Tuning a nanobody against a bacterial PKHD-type hydroxylase

The surface this nanobody covered on its target, a bacterial PKHD-type hydroxylase, brought together helices from both ends of the chain, a short strand and several loops. It offered mixed chemistry, with leucines and isoleucines lying among arginines and small polar side chains.

Target sequence: MQLGNQILRTLSQTPLFISAALPRTIYPPKFNRYADGGTYGAHIDSALMFPPGSSQQMRTDLSATLFLAEPDEYDGGELEVEGPFGVQCVKLEAGDMVLYPSSSLHRVTPVTRGARVASFFWIESLVADEAERTLLFDLDQSVQHIAPSFAPDDQRLVQLTGVYHNLLRRWAKT

Starting nanobody: QVQLVETGGGLVQPGGSLRLSCTASGFDYDPPAMTWYRQAPGKQRELVAVIMPSLGFTNYTDSVRGRFTISRDNTKNMVYLQMNSLKPEDTAVYYCNVGIPDSWGQGTQVTVSS

In silico complex, binder last:
């Protein structure tokens, strides 16, 4: 419970996460530990969930895995996520997080040495569609990267920021 | 302990205005998104307006766009819903929500009737 709230606090203060996920609701973070051949077979996450203590269902637009063990502390335990162009294998440093579509087929490979400890949770985004969310993220990041090179009232920055917000309005679920 | 308290509801004539307030307390961080929902009798709860302050973003359901304005006062930890040109269809209990963690107020009744 206390670690879960700390994760939520950190995410809420992380501009990159806010831009990438556009989060409306986050399922309270859960934790797991795999050891001694522990694994989780290929699956797709549930489309809808009830957060504990909520009277409302949430969509699961994104799945998150926050790695809590260092990669050299265990063998195996890769998160494998299938995409349209192949499988991506993910094993990150402790404290690092990966976001991936909840609609993706994924698994955790067997942990053959040590222990894999991670937090995992689901996010309902303001923008449910993955492609639209990616376009918004890329646009936002591009505008942020170029903005220091221009005056704040530069007409081109104003127009690009306007495009971002109008697309966000168009695609955000209500 | 997180608490959200709505105030400002009441009875108003069609075409009138109300300003709802939501006081958020017990958060040890600023929520990235704050939302107003409403629920009319016999209907499902529906989103009315959302604000994401760090993005400078606001959005509204179509039936209220142009009439309602969501805003936030960071110095007072307050979220507001200014409701203008009210219609009988706007009659509902209005709820303030933060989804991280998912937290709801008890609601405030808005009634638009002559």
């Amino acid at each position: 419970m206390q670690l879960g709230n700390q994760i939520l606090r950190t995410l809420s203060q992380t501009p990159l996460f806010i831009s990438a996920a556009l989060p409306r609701t986050i399922y309270p973070p859960k934790f797991n530990r795999y050891a001694d051949g522990g694994t989780y077979g290929a699956h797709i996450d549930s489309a809808l969930m009830f957060p504990p203590g909520s009277s409302q269902q949430m969509r699961t637009d994104l799945s998150a895995t926050l790695f809590l063990a260092e990669p050299d502390e265990y063998d195996g335990g890769e998160l494998e996520v299938e995409g349209p162009f192949g499988v991506q294998c993910v094993k990150l440093e402790a404290g690092d997080m990966v976001l991936y579509p909840s609609s993706s087929l994924h698994r955790v490979t067997p942990v053959t040495r040590g222990a894999r400890v991670a937090s995992f949770f689901w996010i309902e985004s303001l923008v449910a569609d993955e492609a639209e969310r990616t376009l918004l993220f890329d646009l936002d990041q591009s505008v942020q990267h170029i903005a220091p090179s221009f005056a704040p009232d530069d007409q081109r920055l104003v127009q690009l920021t306007g495009v971002y917000h109008n697309l966000l309005r168009r695609w955000a679920k209500t | 302990q997180v608490q959200l308290v709505e105030t400002g509801g009441g009875l108003v004539q069609p075409g009138g205005s109300l300003r709802l307030s939501c006081t958020a307390s017990g958060f040890d961080y600023d929520p990235p998104a704050m939302t107003w929902y409403r629920q009319a009798p016999g209907k499902q709860r529906e989103l009315v307006a959302v604000i994401m302050p760090s993005l400078g973003f606001t959005n509204y359901t179509d039936s209220v766009r142009g009439r309602f304005t969501i805003s936030r006062d960071n110095t007072k930890n307050m979220v507001y819903l200014q409701m203008n040109s009210l219609k009988p269809e706007d009659t509902a209990v209005y709820y303030c929500n933060v989804g991280i963690p998912d937290s709801w107020g008890q609601g405030t009744q808005v009634t638009v009737s002559s």

Every structure and every effect on binding described here came from computation, not experiment. Residues are numbered sequentially along each chain rather than by an antibody scheme.

In the starting model, all three of the nanobody's binding loops reached the target. CDR1 lay against target Arg9, Ser12 and Ile18. CDR2 covered target Leu22, Leu126 and the helix bearing His165, Leu168 and Arg169, while CDR3 ran beside target Leu8 and the strand at Thr25 and Ile26. Each design added a mutation to the parent sequence, meaning the best one found up to that point, and was judged against it.

1. A33V, in CDR1: probably a better binder, according to the model. The binder's Ala33 had only grazed target Pro23, whereas valine rested against target Arg24 at the start of the strand. Its extra methyl groups likely filled space that alanine could not reach. The mutation was carried forward into the parent sequence.

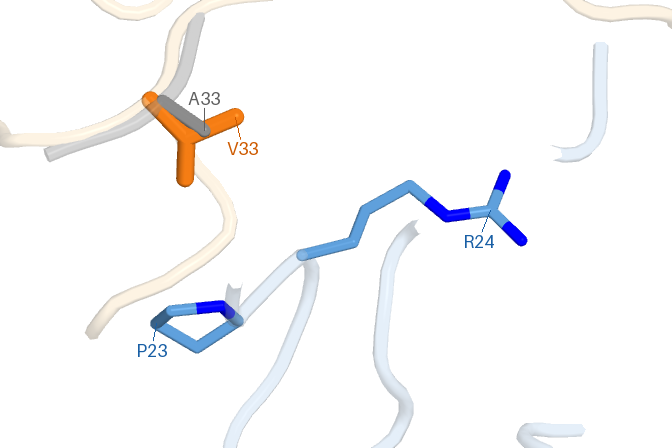
A33V beside target Pro23 and Arg24, with the old side chain in gray, the new one in orange and target residues in blue. Dashes in these pictures mark polar contacts in a single prediction; only those that persist from model to model count as bonds in the text.

2. For D28T, the model predicted greatly impaired binding. Asp28 in CDR1 had leaned on target Arg9 and formed a salt bridge with it. Threonine carries no charge, so losing that pairing was a plausible cause, although the variant could not be placed on the target reliably enough to tell. The mutation was dropped.

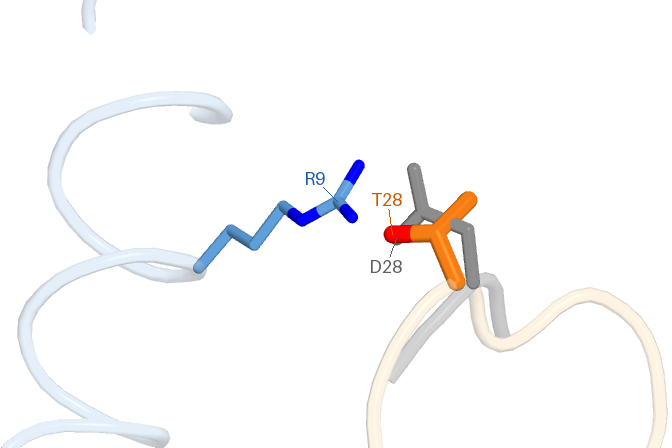
D28T laid onto the parent's pose, with target Arg9.

3. Swapping in P101E was predicted to leave the nanobody a much weaker binder. Pro101 in CDR3 had made only glancing contact with target Leu8, and the glutamate variant had no dependable binding geometry. So light a contact hardly explained the loss. Proline may have held the loop in shape, or a charge may have been unwelcome beside the leucine. The parent sequence kept Pro101.

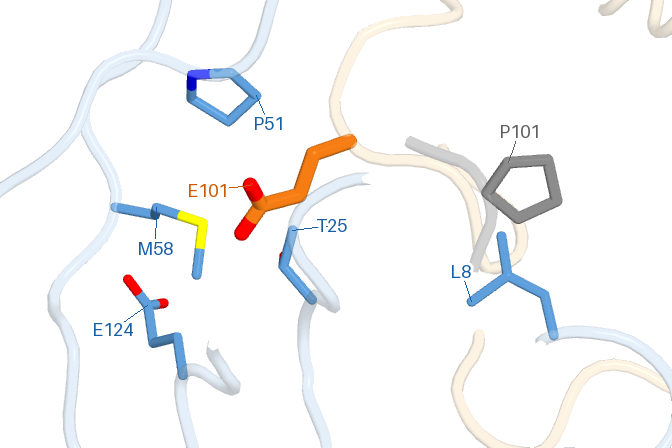
P101E laid onto the parent's pose, among target Leu8, Thr25, Pro51, Met58 and Glu124.

4. Y29I appeared to impair modelled binding severely. The binder's Tyr29, in CDR1, had spread across target Arg9, Ser12 and Gln13, and with isoleucine the model found no convincing fit. A broad aromatic ring can span neighboring turns of a helix, which a shorter, branched side chain probably could not. Tyrosine stayed.

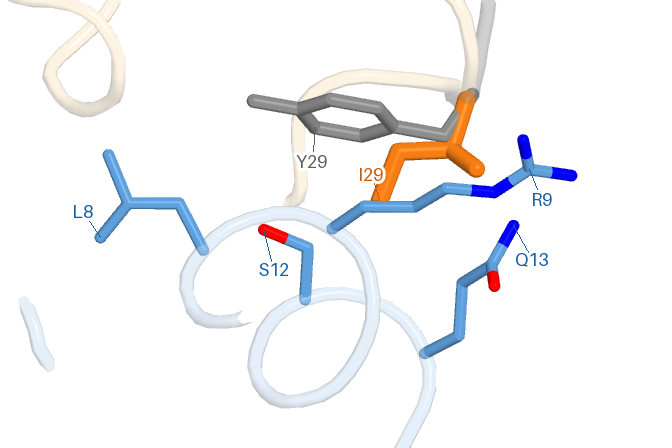
Y29I superimposed on the parent's pose, with target Leu8, Arg9, Ser12 and Gln13.

5. The G99L design's predicted affinity was far lower than that of the parent sequence. Gly99 in CDR3 had skimmed the target strand at Arg24, Thr25 and Ile26, while the leucine variant's placement was uncertain. Having no side chain, glycine can bring a backbone very close to its partner, and leucine may have blocked that approach. The design was set aside.

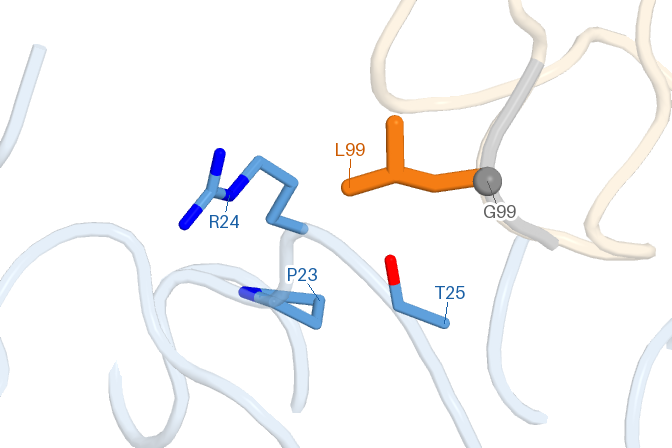
G99L laid onto the parent's pose, next to target Pro23, Arg24 and Thr25.

6. Following F57M, the complex showed impaired binding in the model. Phe57 in CDR2 had nestled against target Leu126, Leu168 and Arg169. Methionine held on to the leucines but lost the arginine, suggesting that a flexible hydrophobic chain could do only part of the flat ring's job. Phenylalanine was retained.

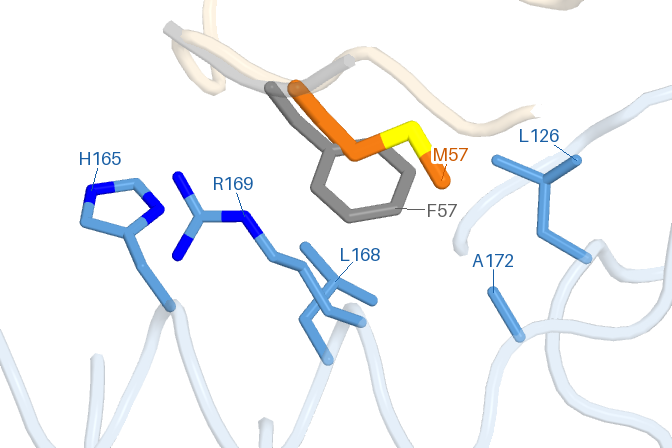
F57M with target Leu126, His165, Leu168, Arg169 and Ala172.

7. G99R: probably a far worse binder, by the computed result. Where the binder's Gly99 had lightly touched the target strand, arginine gave no trustworthy arrangement. A positive charge near target Arg24 might have contributed, but uncharged leucine had also fared badly, making the loss of glycine's small size or flexibility the simpler inference. The parent sequence stood.

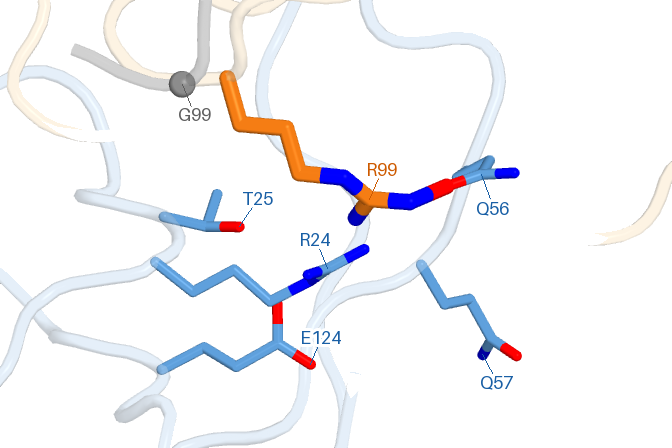
G99R with target Arg24, Thr25, Gln56, Gln57 and Glu124.

8. The prediction for P32G was sharply impaired binding. Pro32 in CDR1 had sat against target Ser12 and Ile18, and glycine made no lasting contact. The effects spread: binder Tyr29 lost target Ser12, binder Asp28 stopped packing against target Arg9, and CDR2 rearranged its contacts, with Met52 trading target Leu22 for Ile18. Replacing a rigid ring with the most flexible residue probably cost both contact surface and loop shape. Proline stayed.

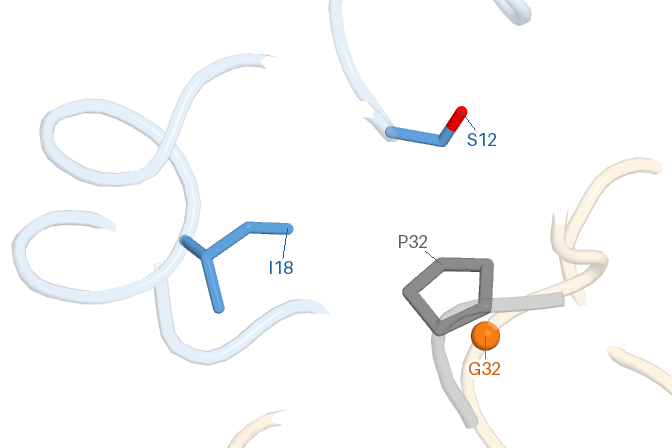
P32G beside target Ser12 and Ile18.

9. Introducing Y29L was expected to make the nanobody a far weaker binder. Tyr29's contacts with target Arg9, Ser12 and Gln13 gave way to a complex the model could not settle. Leucine branches differently from isoleucine yet fared similarly, so hydrophobicity alone seemed insufficient here. Neither design separated the value of the ring from that of its hydroxyl, and neither was kept.

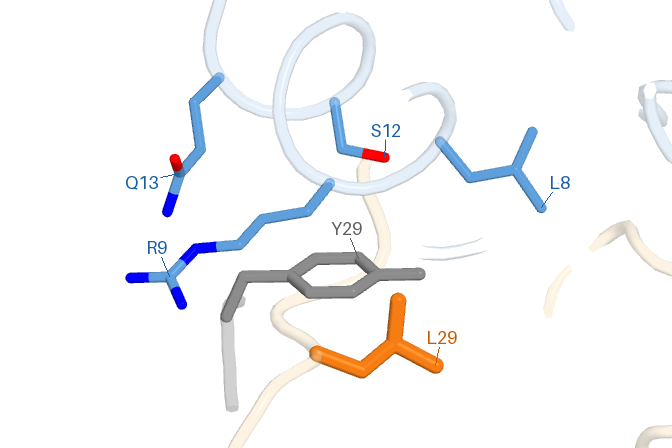
Y29L laid onto the parent's pose, with target Leu8, Arg9, Ser12 and Gln13.

10. M52Q appeared to weaken predicted binding. Met52 in CDR2 had lain against target Leu22 and Leu126, while glutamine merely brushed target Ile18. Binder Phe57 and Asp102 picked up contacts with target Ala172 and Pro51, respectively, but CDR1 lost packing against target Arg9 and Ile18. Glutamine is about as long as methionine, so its polar amide was probably a poor match for the leucine patch. The mutation was discarded.

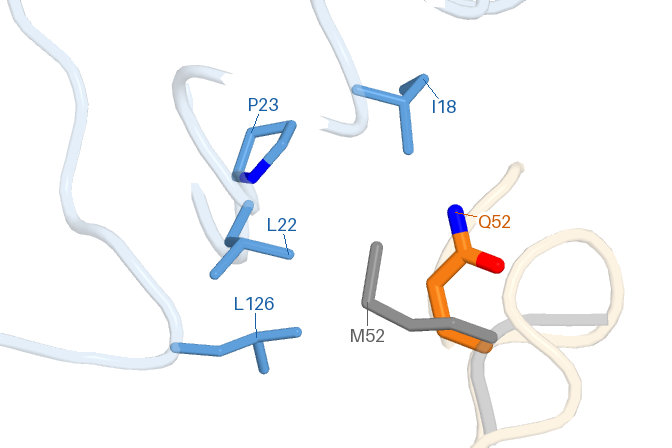
M52Q among target Ile18, Leu22, Pro23 and Leu126.

11. Compared with the parent sequence, the L55I design had a higher computed affinity. Leu55 in CDR2 had touched target Ile18 and made a backbone hydrogen bond to target His165. Isoleucine preserved the bond but gave up the Ile18 contact, and binder Asp28 lost its packing against target Arg9 while keeping the salt bridge. These changes did not explain the gain. L55I joined A33V in the parent sequence.

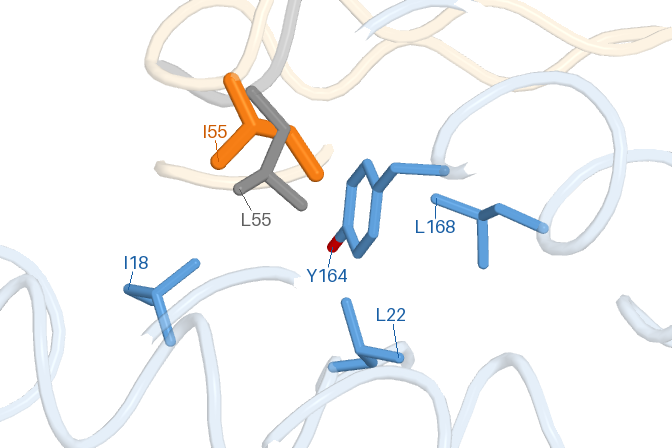
L55I with target Ile18, Leu22, Tyr164 and Leu168.

12. After F57G, the modelled complex showed heavily impaired binding. Glycine removed the CDR2 ring that had covered target Leu126, Leu168 and Arg169, and no reliable docking emerged. Set beside the milder loss with methionine, this suggested that the position needed hydrophobic bulk, best supplied by phenylalanine among the residues tried. Phe57 remained.

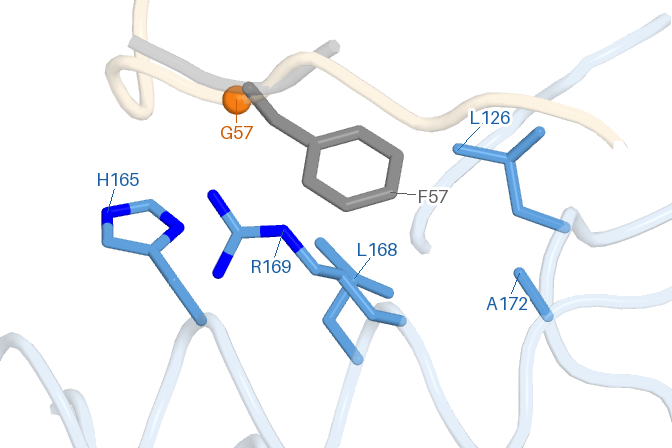
F57G with target Leu126, His165, Leu168, Arg169 and Ala172.

13. G99P: probably a much worse binder, the model indicated. In the current parent, binder Gly99 made a backbone-to-backbone hydrogen bond with target Ile26. Proline lost it and pressed against target Arg24 instead. Farther away, binder Asn59 exchanged its hold on target Arg169 for contact with Thr174, and framework Arg45 left target Gln56. Proline restricts the backbone and lacks an amide hydrogen, either of which could have hindered pairing with the strand. It was not adopted.

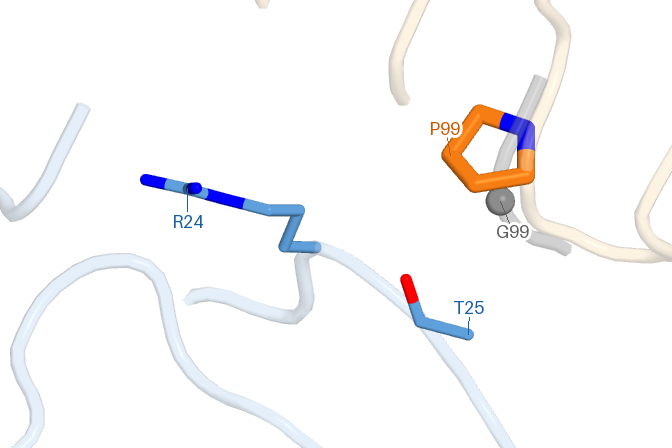
G99P beside target Arg24 and Thr25.

14. For G99K, the computed outcome was strongly impaired binding. The binder's backbone bond to target Ile26 disappeared, and the lysine put its positive charge near that of target Arg24. CDR1 was disturbed too: Asp28 swapped its salt bridge with target Arg9 for a hydrogen bond to target Asn5, and Tyr29 and Pro32 both lost target Ser12. Repulsion may have added to the broader difficulty of fitting a side chain here. Glycine stayed.

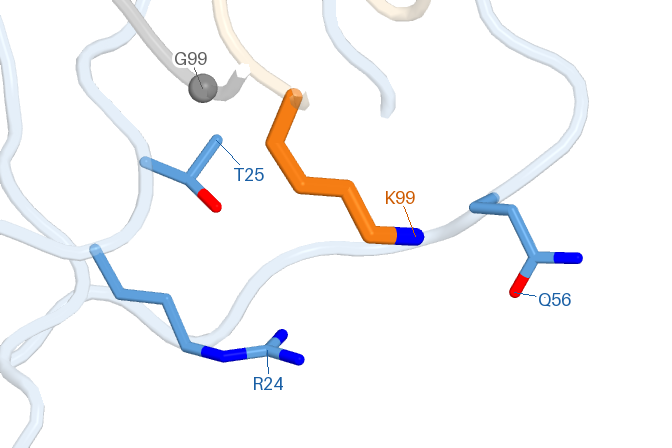
G99K with target Arg24, Thr25 and Gln56.

15. Swapping in G99Y was predicted to yield a far weaker binder. The parent's Gly99 had paired with the backbone of target Ile26, but the tyrosine variant could not be positioned with confidence. Aliphatic, charged, cyclic and aromatic replacements had now all fared badly, consistent with a need for glycine's compactness or backbone freedom. The parent sequence was unchanged.

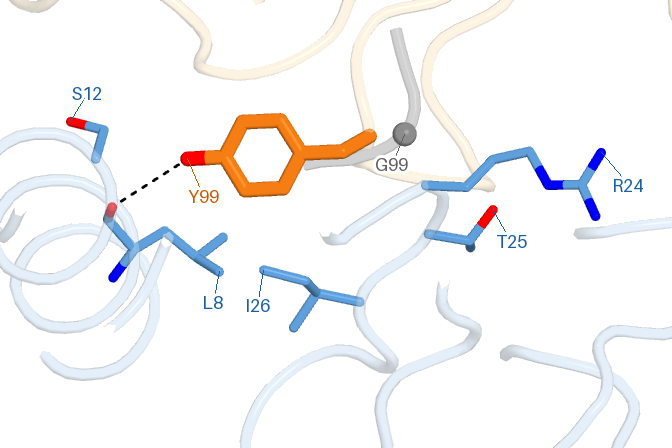
G99Y with target Leu8, Ser12, Arg24, Thr25 and Ile26.

16. D28T, now on the A33V/L55I parent, appeared to impair predicted binding drastically. The mutation removed the charge behind the binder's salt bridge to target Arg9, and again no credible complex was found. Seeing this in both backgrounds strengthened the inference that the charge pair mattered. Aspartate was kept.

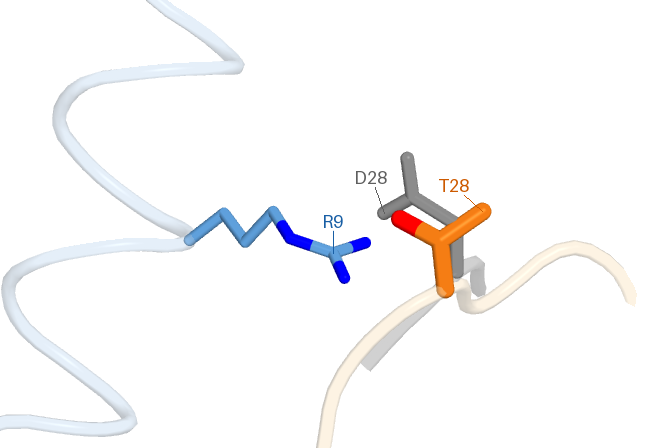
D28T laid onto the A33V/L55I parent's pose, with target Arg9.

The best design overall was A33V/L55I, from design 11. It was predicted to bind far better than the starting nanobody, although confidence in its modelled interface was only moderate.

Final nanobody: QVQLVETGGGLVQPGGSLRLSCTASGFDYDPPVMTWYRQAPGKQRELVAVIMPSIGFTNYTDSVRGRFTISRDNTKNMVYLQMNSLKPEDTAVYYCNVGIPDSWGQGTQVTVSS

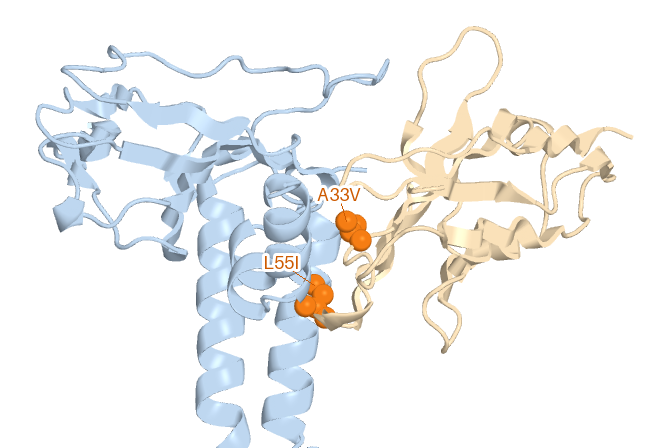
The whole final complex, with the target in pale blue, the binder in pale orange and the A33V/L55I side chains as orange spheres.

On this target, the predictions favor a CDR1 with a negative charge at position 28 for target Arg9, tyrosine at 29 across the helix, proline at 32 against target Ser12 and Ile18, and valine rather than alanine at 33 beside target Arg24. In CDR2 they favor hydrophobic side chains over the target's leucines, with methionine at 52 and phenylalanine at 57. They also prefer isoleucine to leucine at 55, for reasons the contacts left unclear. In CDR3 they favor glycine at 99, where the backbone can pair with target Ile26, and proline at 101. The binder's Asn59 and Ile100 also contacted the target but were never varied. The changes they disfavor are neutralizing position 28, removing the aromatic ring at 29 or 57, making 52 polar, giving up either proline and, most consistently, adding a side chain at 99.